A tryptophan set among phenylalanines on a beta strand is the most distinctive residue of this site, with lysines and an arginine nearby. The target is a ubiquitin-like domain-containing protein from Papaver, possibly just one domain of it, and the binder is a nanobody. All structures and binding changes here are computed, with nothing measured.

Target: MSGNPGEATEHAGFISLKIKSNDGIEVFFWTKRNIKLLKLMIAYCDRKELDINTIVFLMDGTAIKAEQTPDELQLEDGDEIDAFEQQI

Starting nanobody: QVQLVESGGGLVQAGGSLRLSCAASERTFSRNIMGWFRQAPGKEREFVAAIEGGGTYTDYADSVKGRFTISRDNNKNTISLQMNSLKPEDTAVYYCAANSDYVIDRAKGNFDHWGQGTQVTVSS

Predicted complex (target, then binder):
């Protein structure tokens, strides 16, 4: 197989995702739908100079796990992810 | 290593059009995300457009949507940026970029490889 069964792997889709914190500033990412969200989380924390271990990422109030993918969460183009510091 | 060479920049009147081109040297070009960024004097480099390896999926900065079109020809190892309805605020050095990663920070342009840039000047 050339990696084309069901069209998922050859031309995996891309979506734009917004990550927003309580400072109101949105960070836009364009990402492949089958990539682990850990890469997105790392990129966000690098951009904001944050410690990834102190940040929770939420989609519609539900925590996102680093090993999940946009496909698994059924994320759509333009979806917003909330990022905020963990409460002690 | 990917080597990137831009062309097609120049001087144009407001409302006019230009087409930028970027030639890539690497045979595995079709796997790279490619994009265009621009930098005006005294400003940070900003995202303009990106296209995925297959040429099907694109993304644009809001400021250029509807006016600019990114395209890709994997047989020629090139990407292009068709720029229509140009405005003076589009004046900048335009850079071609390539990235092997599949997460792109649109604002900072975390691309692995960059061209040397081509000047676009839009006069009013």
């Amino acid at each position: 197989m050339s990696g084309n069964p069901g069209e998922a792997t050859e031309h995996a889709g891309f979506i734009s995702l917004k990550i927003k914190s309580n400072d109101g500033i949105e960070v836009f990412f364009w990402t492949k739908r089958n990539i682990k969200l850990l890469k997105l989380m790392i990129a966000y924390c690098d951009r904001k100079e944050l410690d990834i271990n102190t940040i929770v990422f939420l989609m519609d109030g539900t925590a996102i796990k680093a090993e999940q993918t946009p496909d698994e969460l059924q994320l759509e183009d333009g979806d917003e992810i909330d990022a905020f510091e963990q409460q002690i | 290593q990917v080597q990137l060479v831009e062309s097609g920049g120049g001087l144009v009147q407001a409302g006019g059009s230009l087409r930028l081109s970027c030639a890539a040297s690497e045979r595995t070009f079709s796997r790279n995300i490619m994009g265009w960024f621009r930098q005006a004097p005294g400003k940070e480099r900003e995202f303009v457009a990106a296209i995925e390896g297959g040429g099907t999926y694109t993304d644009y900065a809001d400021s250029v949507k509807g006016r600019f079109t990114i395209s890709r020809d994997n047989n020629k190892n090139t990407i292009s940026l068709q720029m229509n309805s140009l405005k003076p605020e589009d004046t900048a050095v335009y850079y071609c970029a390539a990235n092997s990663d599949y997460v792109i920070d649109r604002a900072k342009g975390n691309f692995d490889h960059w061209g040397q840039g081509t000047q676009v000047t839009v006069s009013s």

Numbering is sequential along each chain rather than by an antibody scheme. Mutations are always in the nanobody, and the residues they contact belong to the target.

## Candidate 1: CDR3

Y102F+I104L+A107S alters the starting nanobody, which has no reliable pose and so no contacts to compare. Versus that design, it is predicted to bind about equally well and is set aside. Phe102 rests against target Lys32, Leu104 meets Trp30 with packing and a backbone hydrogen bond, and Ser107 has no lasting partner. These contacts don't explain the tie.

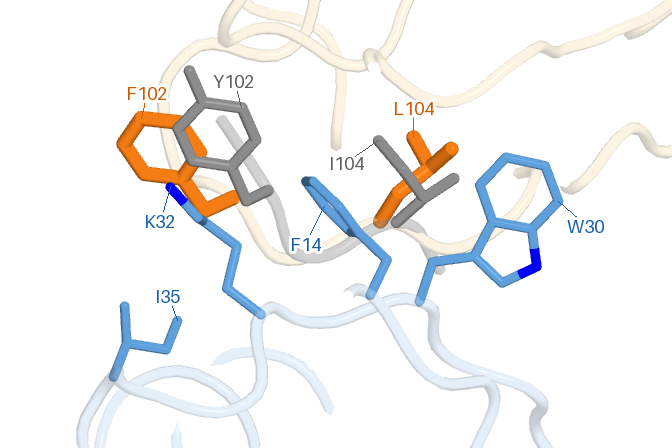
Y102F+I104L near target Phe14, Trp30, Lys32 and Ile35, with old side chains gray, new ones orange and target residues blue. Dashes in these pictures mark polar contacts in a single prediction; the discussion ignores those that don't recur across predictions.

## Candidate 2: position 52

E52D shortens a CDR2 glutamate whose contacts are likewise unknown. The prediction is affinity-enhancing, and this becomes the working design. Asp52 lies against target Phe14 and hydrogen-bonds to its backbone. With the charge unchanged, the shorter reach probably places the carboxylate better against this loop.

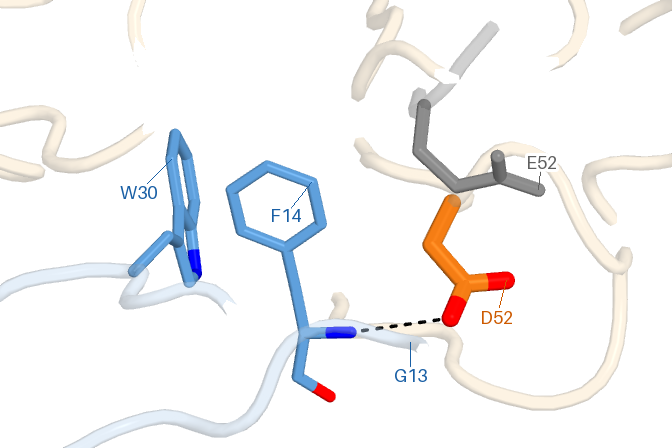
E52D beside target Gly13, Phe14 and Trp30.

## Candidate 3: CDR2 and CDR3

D52S+Y102K+V103M+R106K changes Asp52, with its bond to target Phe14, and part of CDR3. There, Tyr102 and Arg106 form backbone hydrogen bonds with Lys32 and Phe28 respectively, while Val103 nestles among Phe29, Lys39 and Leu40. Predicted binding trails the working design by a wide margin, and no dependable pose remains. Placing a lysine beside target Lys32 may cause repulsion, but the mutations can't be separated.

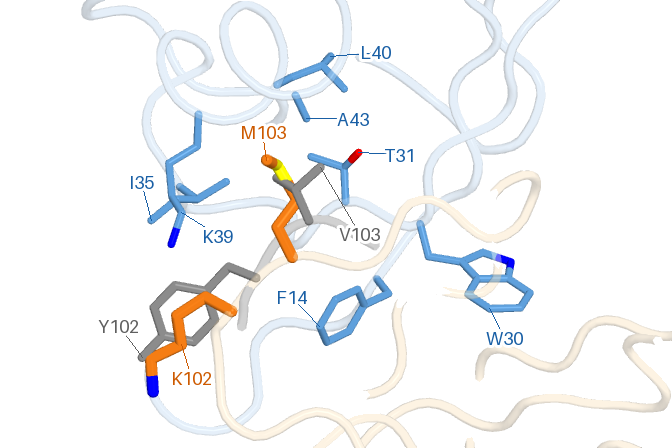
V103M+Y102K overlaid on the working design's pose, near target Trp30, Ile35, Lys39 and Leu40.

## Candidate 4: positions 59, 102 and 104

In D59Y+Y102D+I104V, the outgoing Asp59 hydrogen-bonds to target Trp30, Tyr102 touches Lys32 and Ile35, and Ile104 touches Phe14 and Trp30. The combination is likely an improvement in modelled binding and is carried forward.

Tyr59 spans Ser16, Trp30 and Asp77, hydrogen-bonding to the last. Asp102 keeps the backbone bond to Lys32 and adds salt bridges with Lys32 and Lys39. Val104 retains both packing and a backbone bond with Trp30, though the binder's Tyr57 loses that ring. Broader aromatic coverage and complementary charge could both contribute.

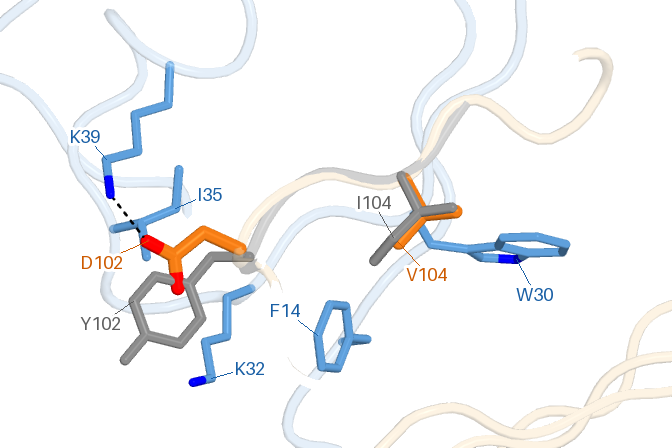
Y102D+I104V among target Phe14, Trp30, Lys32, Ile35 and Lys39.

## Candidate 5: all three CDRs

R31K+A50L+Y57M+D105E replaces Arg31, which grazes target Phe14; Ala50, against Trp30; Tyr57, against Asp77; and Asp105, which touches Phe29 and pairs with Arg47. It leaves the nanobody a much weaker predicted binder, with no trustworthy pose. Leucine may crowd Trp30 where alanine fits, or the longer glutamate may misplace the salt bridge.

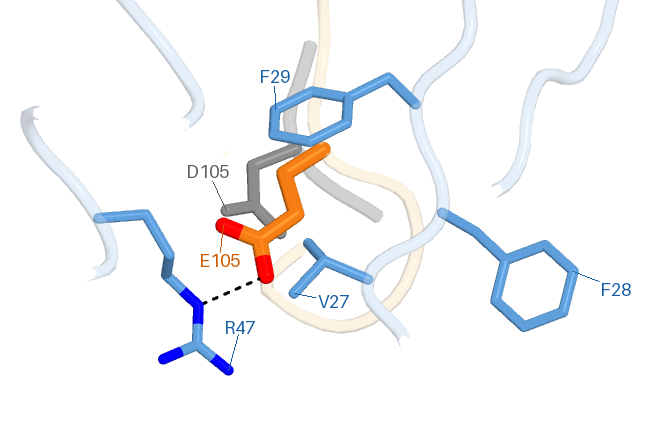
D105E near target Val27, Phe28, Phe29 and Arg47.

## Candidate 6: positions 33, 50, 59 and 105

I33P+A50G+Y59W+D105Y involves Ile33, Ala50 and Tyr59, which all touch target Trp30, plus the Asp105 that pairs with Arg47. With these in place, the nanobody is predicted to underperform the working design badly, and its placement becomes uncertain. Proline may distort CDR1, glycine removes a methyl group, tryptophan lacks tyrosine's hydroxyl, and Tyr105 cannot form a salt bridge. Any of these could be responsible.

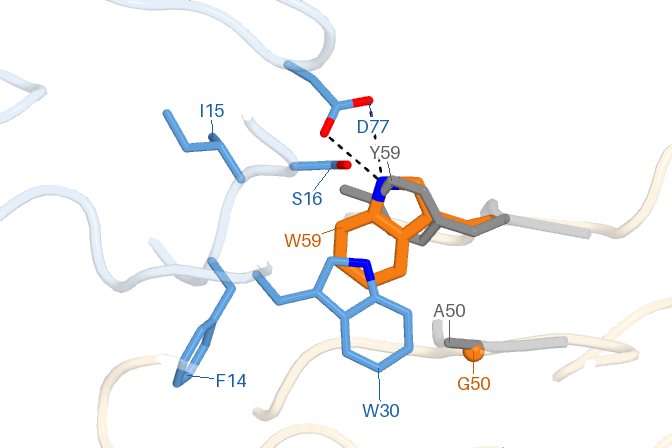
Y59W+A50G near target Phe14, Ser16, Trp30 and Asp77.

## Candidate 7: positions 54, 57, 103 and 112

G54E+Y57K+V103L+D112A changes Tyr57, next to target Asp77, and Val103, among Phe29, Lys39 and Leu40. Gly54 and Asp112 have no regular partners. Versus the working design, it is expected to bind better, so all four mutations stay.

Lys57 remains by the acidic Asp77 and hydrogen-bonds to the Phe14 backbone. Leu103 reaches Thr31 as well as valine's partners, plausibly filling the space between strand and helix more fully. Glu54 and Ala112 make no consistent contact.

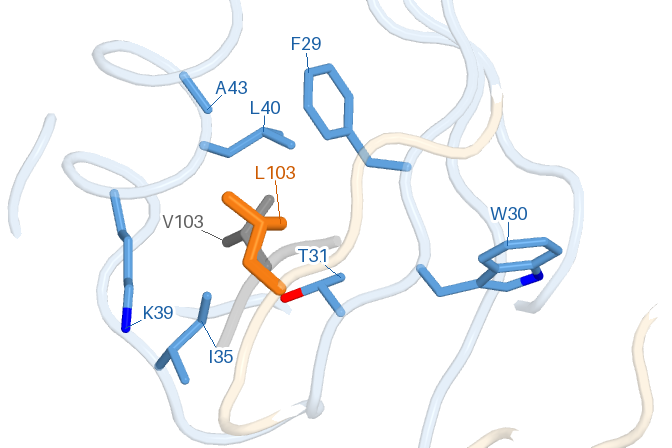
V103L among target Phe29, Thr31, Ile35, Lys39 and Leu40.

## Candidate 8: position 33

I33F swaps a CDR1 isoleucine that sits against target Phe14 and Trp30. The prediction is roughly affinity-neutral, so Ile33 stays. Phenylalanine touches the same rings, while the binder's Asp102 trades its Lys32 salt bridge for a backbone hydrogen bond to Thr31. Either hydrophobic side chain seems to serve.

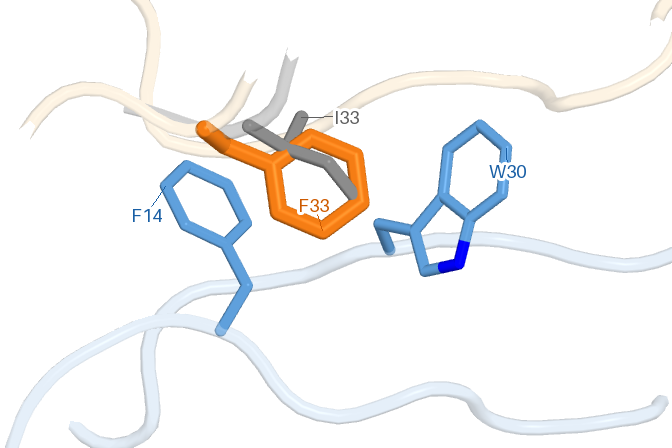
I33F beside target Phe14 and Trp30.

## Candidate 9: positions 59, 100 and 104

Y59D+S100K+V104I replaces Tyr59, which spans target Ser16, Trp30 and Asp77; Ser100, which brushes Phe14; and Val104, against Trp30. Modelled binding falls far behind the working design.

Asp59 contacts only Trp30, Lys100 finds no partner, and Ile104 repeats valine's contacts. The binder's Glu54 gains Ala12, but Lys57 lets go of Phe14 and Asp77. That weakened hold by CDR2 is a plausible cause.

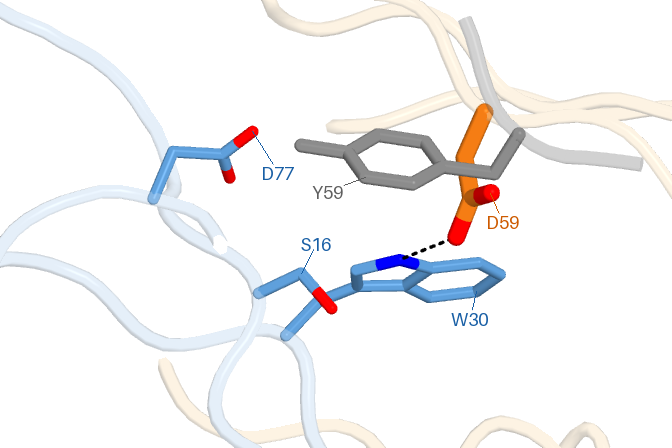
Y59D near target Ser16, Trp30 and Asp77.

## Candidate 10: positions 55, 107 and 111

In G55D+A107D+F111L, Gly55 starts with no regular contact, Ala107 just reaches target Arg47, and Phe111 leans on Trp30. The set is likely an improvement in predicted binding and becomes the working design.

Asp55 skims Gly13 and Phe14, Asp107 skims Phe28 and Arg47, and Leu111 comes away from the target. The binder's Asp52 regains its Phe14 backbone bond, which had lapsed, while Asp102 loses the Lys32 salt bridge. Extra negative charge near Arg47 may help, but the contacts explain little.

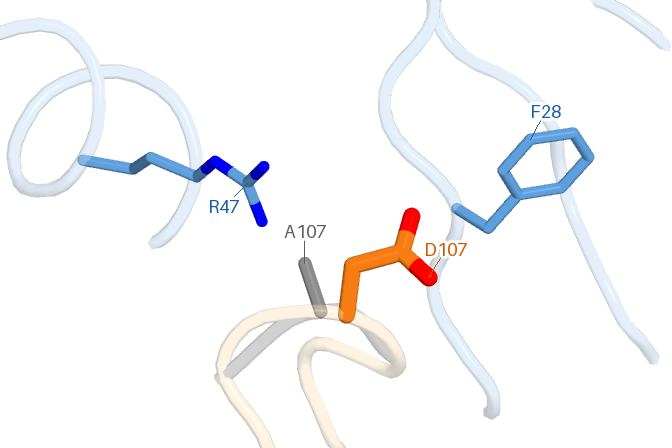
A107D near target Phe28 and Arg47.

## Candidate 11: CDR2

D52E+K57Y+Y59D restores three starting residues. Going in, Asp52 and Lys57 both hydrogen-bond to the target's Phe14 backbone, and Lys57 and Tyr59 both engage Asp77. The reversal leaves the nanobody a far weaker binder in the model.

Glu52 touches Phe14 without the hydrogen bond. Tyr57 and Asp59 both bond to Trp30, and Tyr57 still touches Asp77. This apparently cannot replace the lost polar contacts with the Phe14 backbone and Asp77.

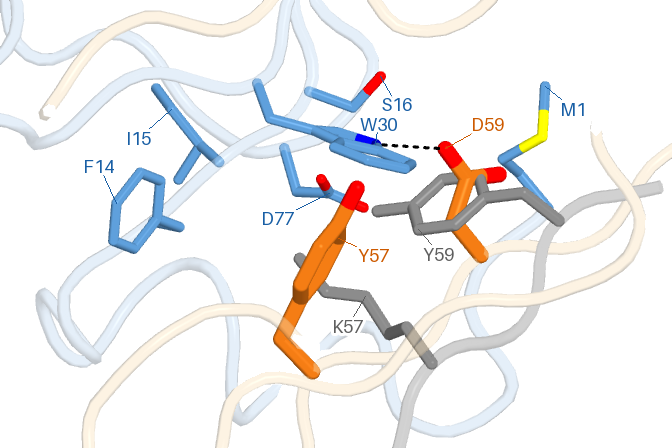
K57Y+Y59D near target Phe14, Ser16, Trp30 and Asp77.

## Candidate 12: position 104

V104I adds one carbon to the valine that lies against target Trp30 and shares a backbone hydrogen bond with it. With isoleucine in place, the nanobody is predicted to underperform the working design.

Ile104 keeps those contacts and adds Phe14, and the binder's Asp102 gains a salt bridge with Lys39. The contacts therefore don't account for the loss, though the extra bulk may fit awkwardly between the rings.

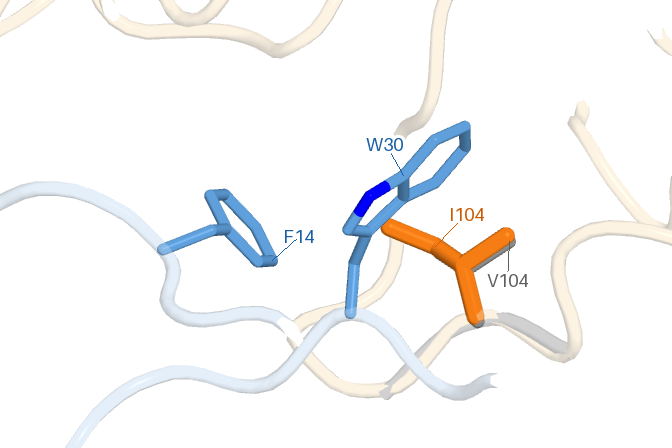
V104I beside target Phe14 and Trp30.

## Candidate 13: positions 102, 103 and 105

D102Q+L103Q+D105W replaces Asp102, by target Lys32 and Ile35; Leu103, among Phe29, Ile35, Lys39 and Leu40; and Asp105, paired with Arg47. Versus the working design, it is predicted to bind far worse and has no settled pose. Removing acids from a basic surface and putting an amide into a hydrophobic patch are both plausible penalties.

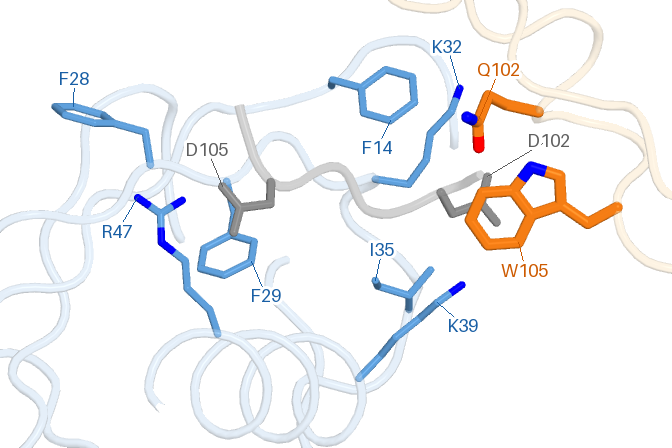
D105W+D102Q overlaid on the working design's pose, near target Phe29, Lys32, Lys39 and Arg47.

## Candidate 14: position 104

V104S puts a small polar residue where valine meets target Trp30. The prediction is strongly affinity-reducing, and the model can no longer place the nanobody reliably. Serine could still make the backbone bond, so the probable loss is valine's nonpolar surface and its preference for an extended backbone. Since isoleucine also scores below valine, both size and hydrophobicity seem to matter.

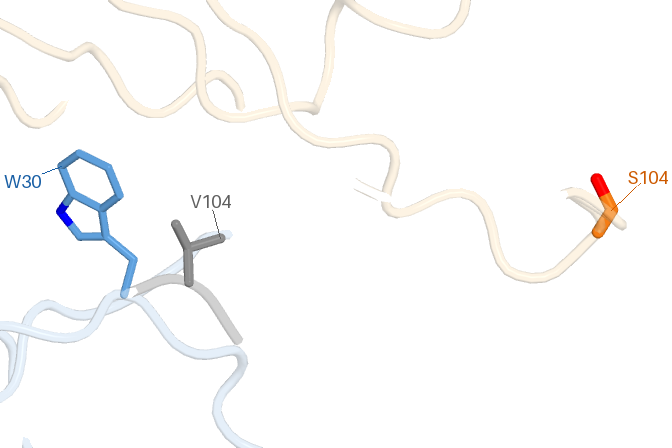
V104S overlaid on the working design's pose, beside target Trp30.

## Candidate 15: CDR1 and position 103

R31E+I33Q+L103F changes Arg31, in light contact with target Phe14 and Lys32; Ile33, against Phe14 and Trp30; and Leu103, between strand and helix. Computed binding trails the working design heavily, with no credible pose. Glutamine may be too polar for the rings, or phenylalanine too large for leucine's space.

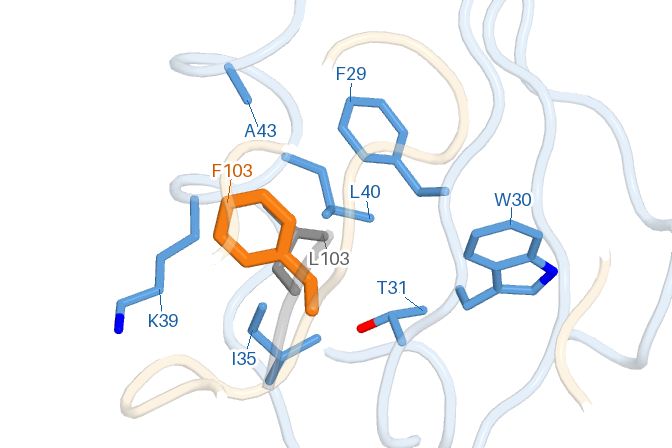
L103F among target Phe29, Thr31, Ile35, Lys39 and Leu40.

## Candidate 16: positions 109 to 111

G109F+N110D+L111S rewrites a CDR3 stretch that has no lasting contact with the target. It is likely an improvement in predicted affinity and is kept.

Phe109 settles against target Trp30, while Asp110 and Ser111 remain without partners. Elsewhere, the binder's Glu54 forms a salt bridge with Lys32, and Asp102 forms one with Lys39. Added cover for the tryptophan is an appealing explanation, though a reshaped loop could also contribute.

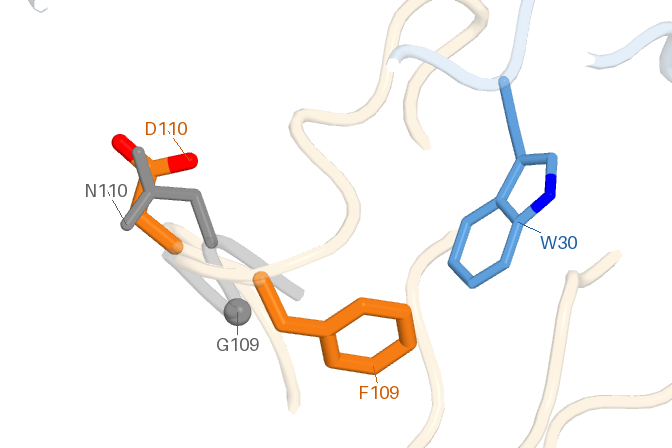
G109F+N110D near target Trp30.

## Candidate 17: positions 57, 59 and 107

K57Y+Y59D+D107S replaces Lys57, bonded to the target's Phe14 backbone; Tyr59, across Ser16, Trp30 and Asp77; and Asp107, now paired with Arg47. It leaves the nanobody a much weaker predicted binder.

Tyr57 touches Phe14, Ile15, Trp30 and Asp77, and the binder's Asn32 picks up Phe14 and Lys32. However, Asp59 holds only Trp30, Ser107 reduces the Arg47 salt bridge to a hydrogen bond, and Glu54 loses Lys32. Every candidate containing Y59D falls sharply, which points to Tyr59, although that mutation is never tested alone.

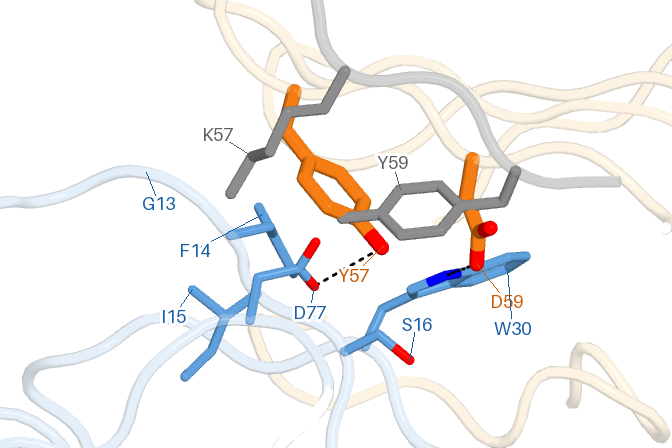
K57Y+Y59D near target Phe14, Ile15, Ser16, Trp30 and Asp77.

## What the predictions favor

The best design is candidate 16, which has a well-defined modelled interface and is predicted to bind far better than the start.

Its sequence: QVQLVESGGGLVQAGGSLRLSCAASERTFSRNIMGWFRQAPGKEREFVAAIDGEDTKTYYADSVKGRFTISRDNNKNTISLQMNSLKPEDTAVYYCAANSDDLVDRDKFDSAHWGQGTQVTVSS

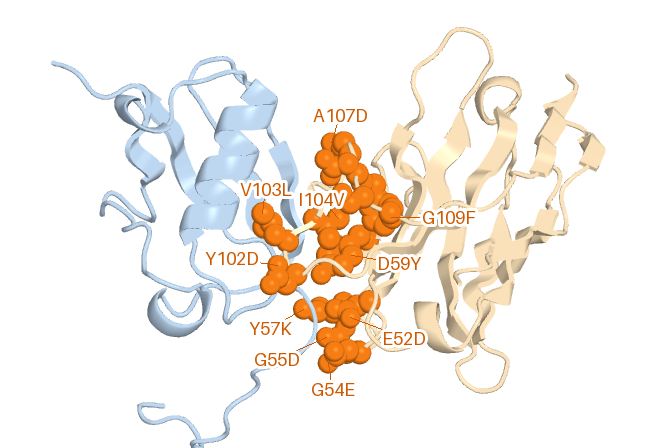
The whole final complex, with the target pale blue, the nanobody pale orange and side chains that differ from the start as orange spheres.

The predictions favor surrounding target Trp30 with nonpolar surface, here from the binder's Ile33, Phe47, Ala50, Tyr59, Val104 and Phe109. CDR3 runs alongside the target strand, with backbone hydrogen bonds from Asp102, Val104 and Arg106 to target Lys32, Trp30 and Phe28 respectively. Leu103 fills the neighboring patch around Phe29, Ile35 and Leu40.

At the edges, the model favors binder acids facing the target's basic residues: Glu54 for Lys32, Asp101 and Asp102 for Lys39, and Asp105 and Asp107 for Arg47. In CDR2, Asp52 and Lys57 hydrogen-bond to the target's Phe14 backbone, and Tyr59 to Asp77.

Single mutations give the firmest predictions: aspartate over glutamate at 52, valine over isoleucine or serine at 104, and either isoleucine or phenylalanine at 33. Grouped mutations argue more tentatively against losing Tyr59, stripping acids from CDR3, enlarging Ala50, or putting polar residues at 33 and 103.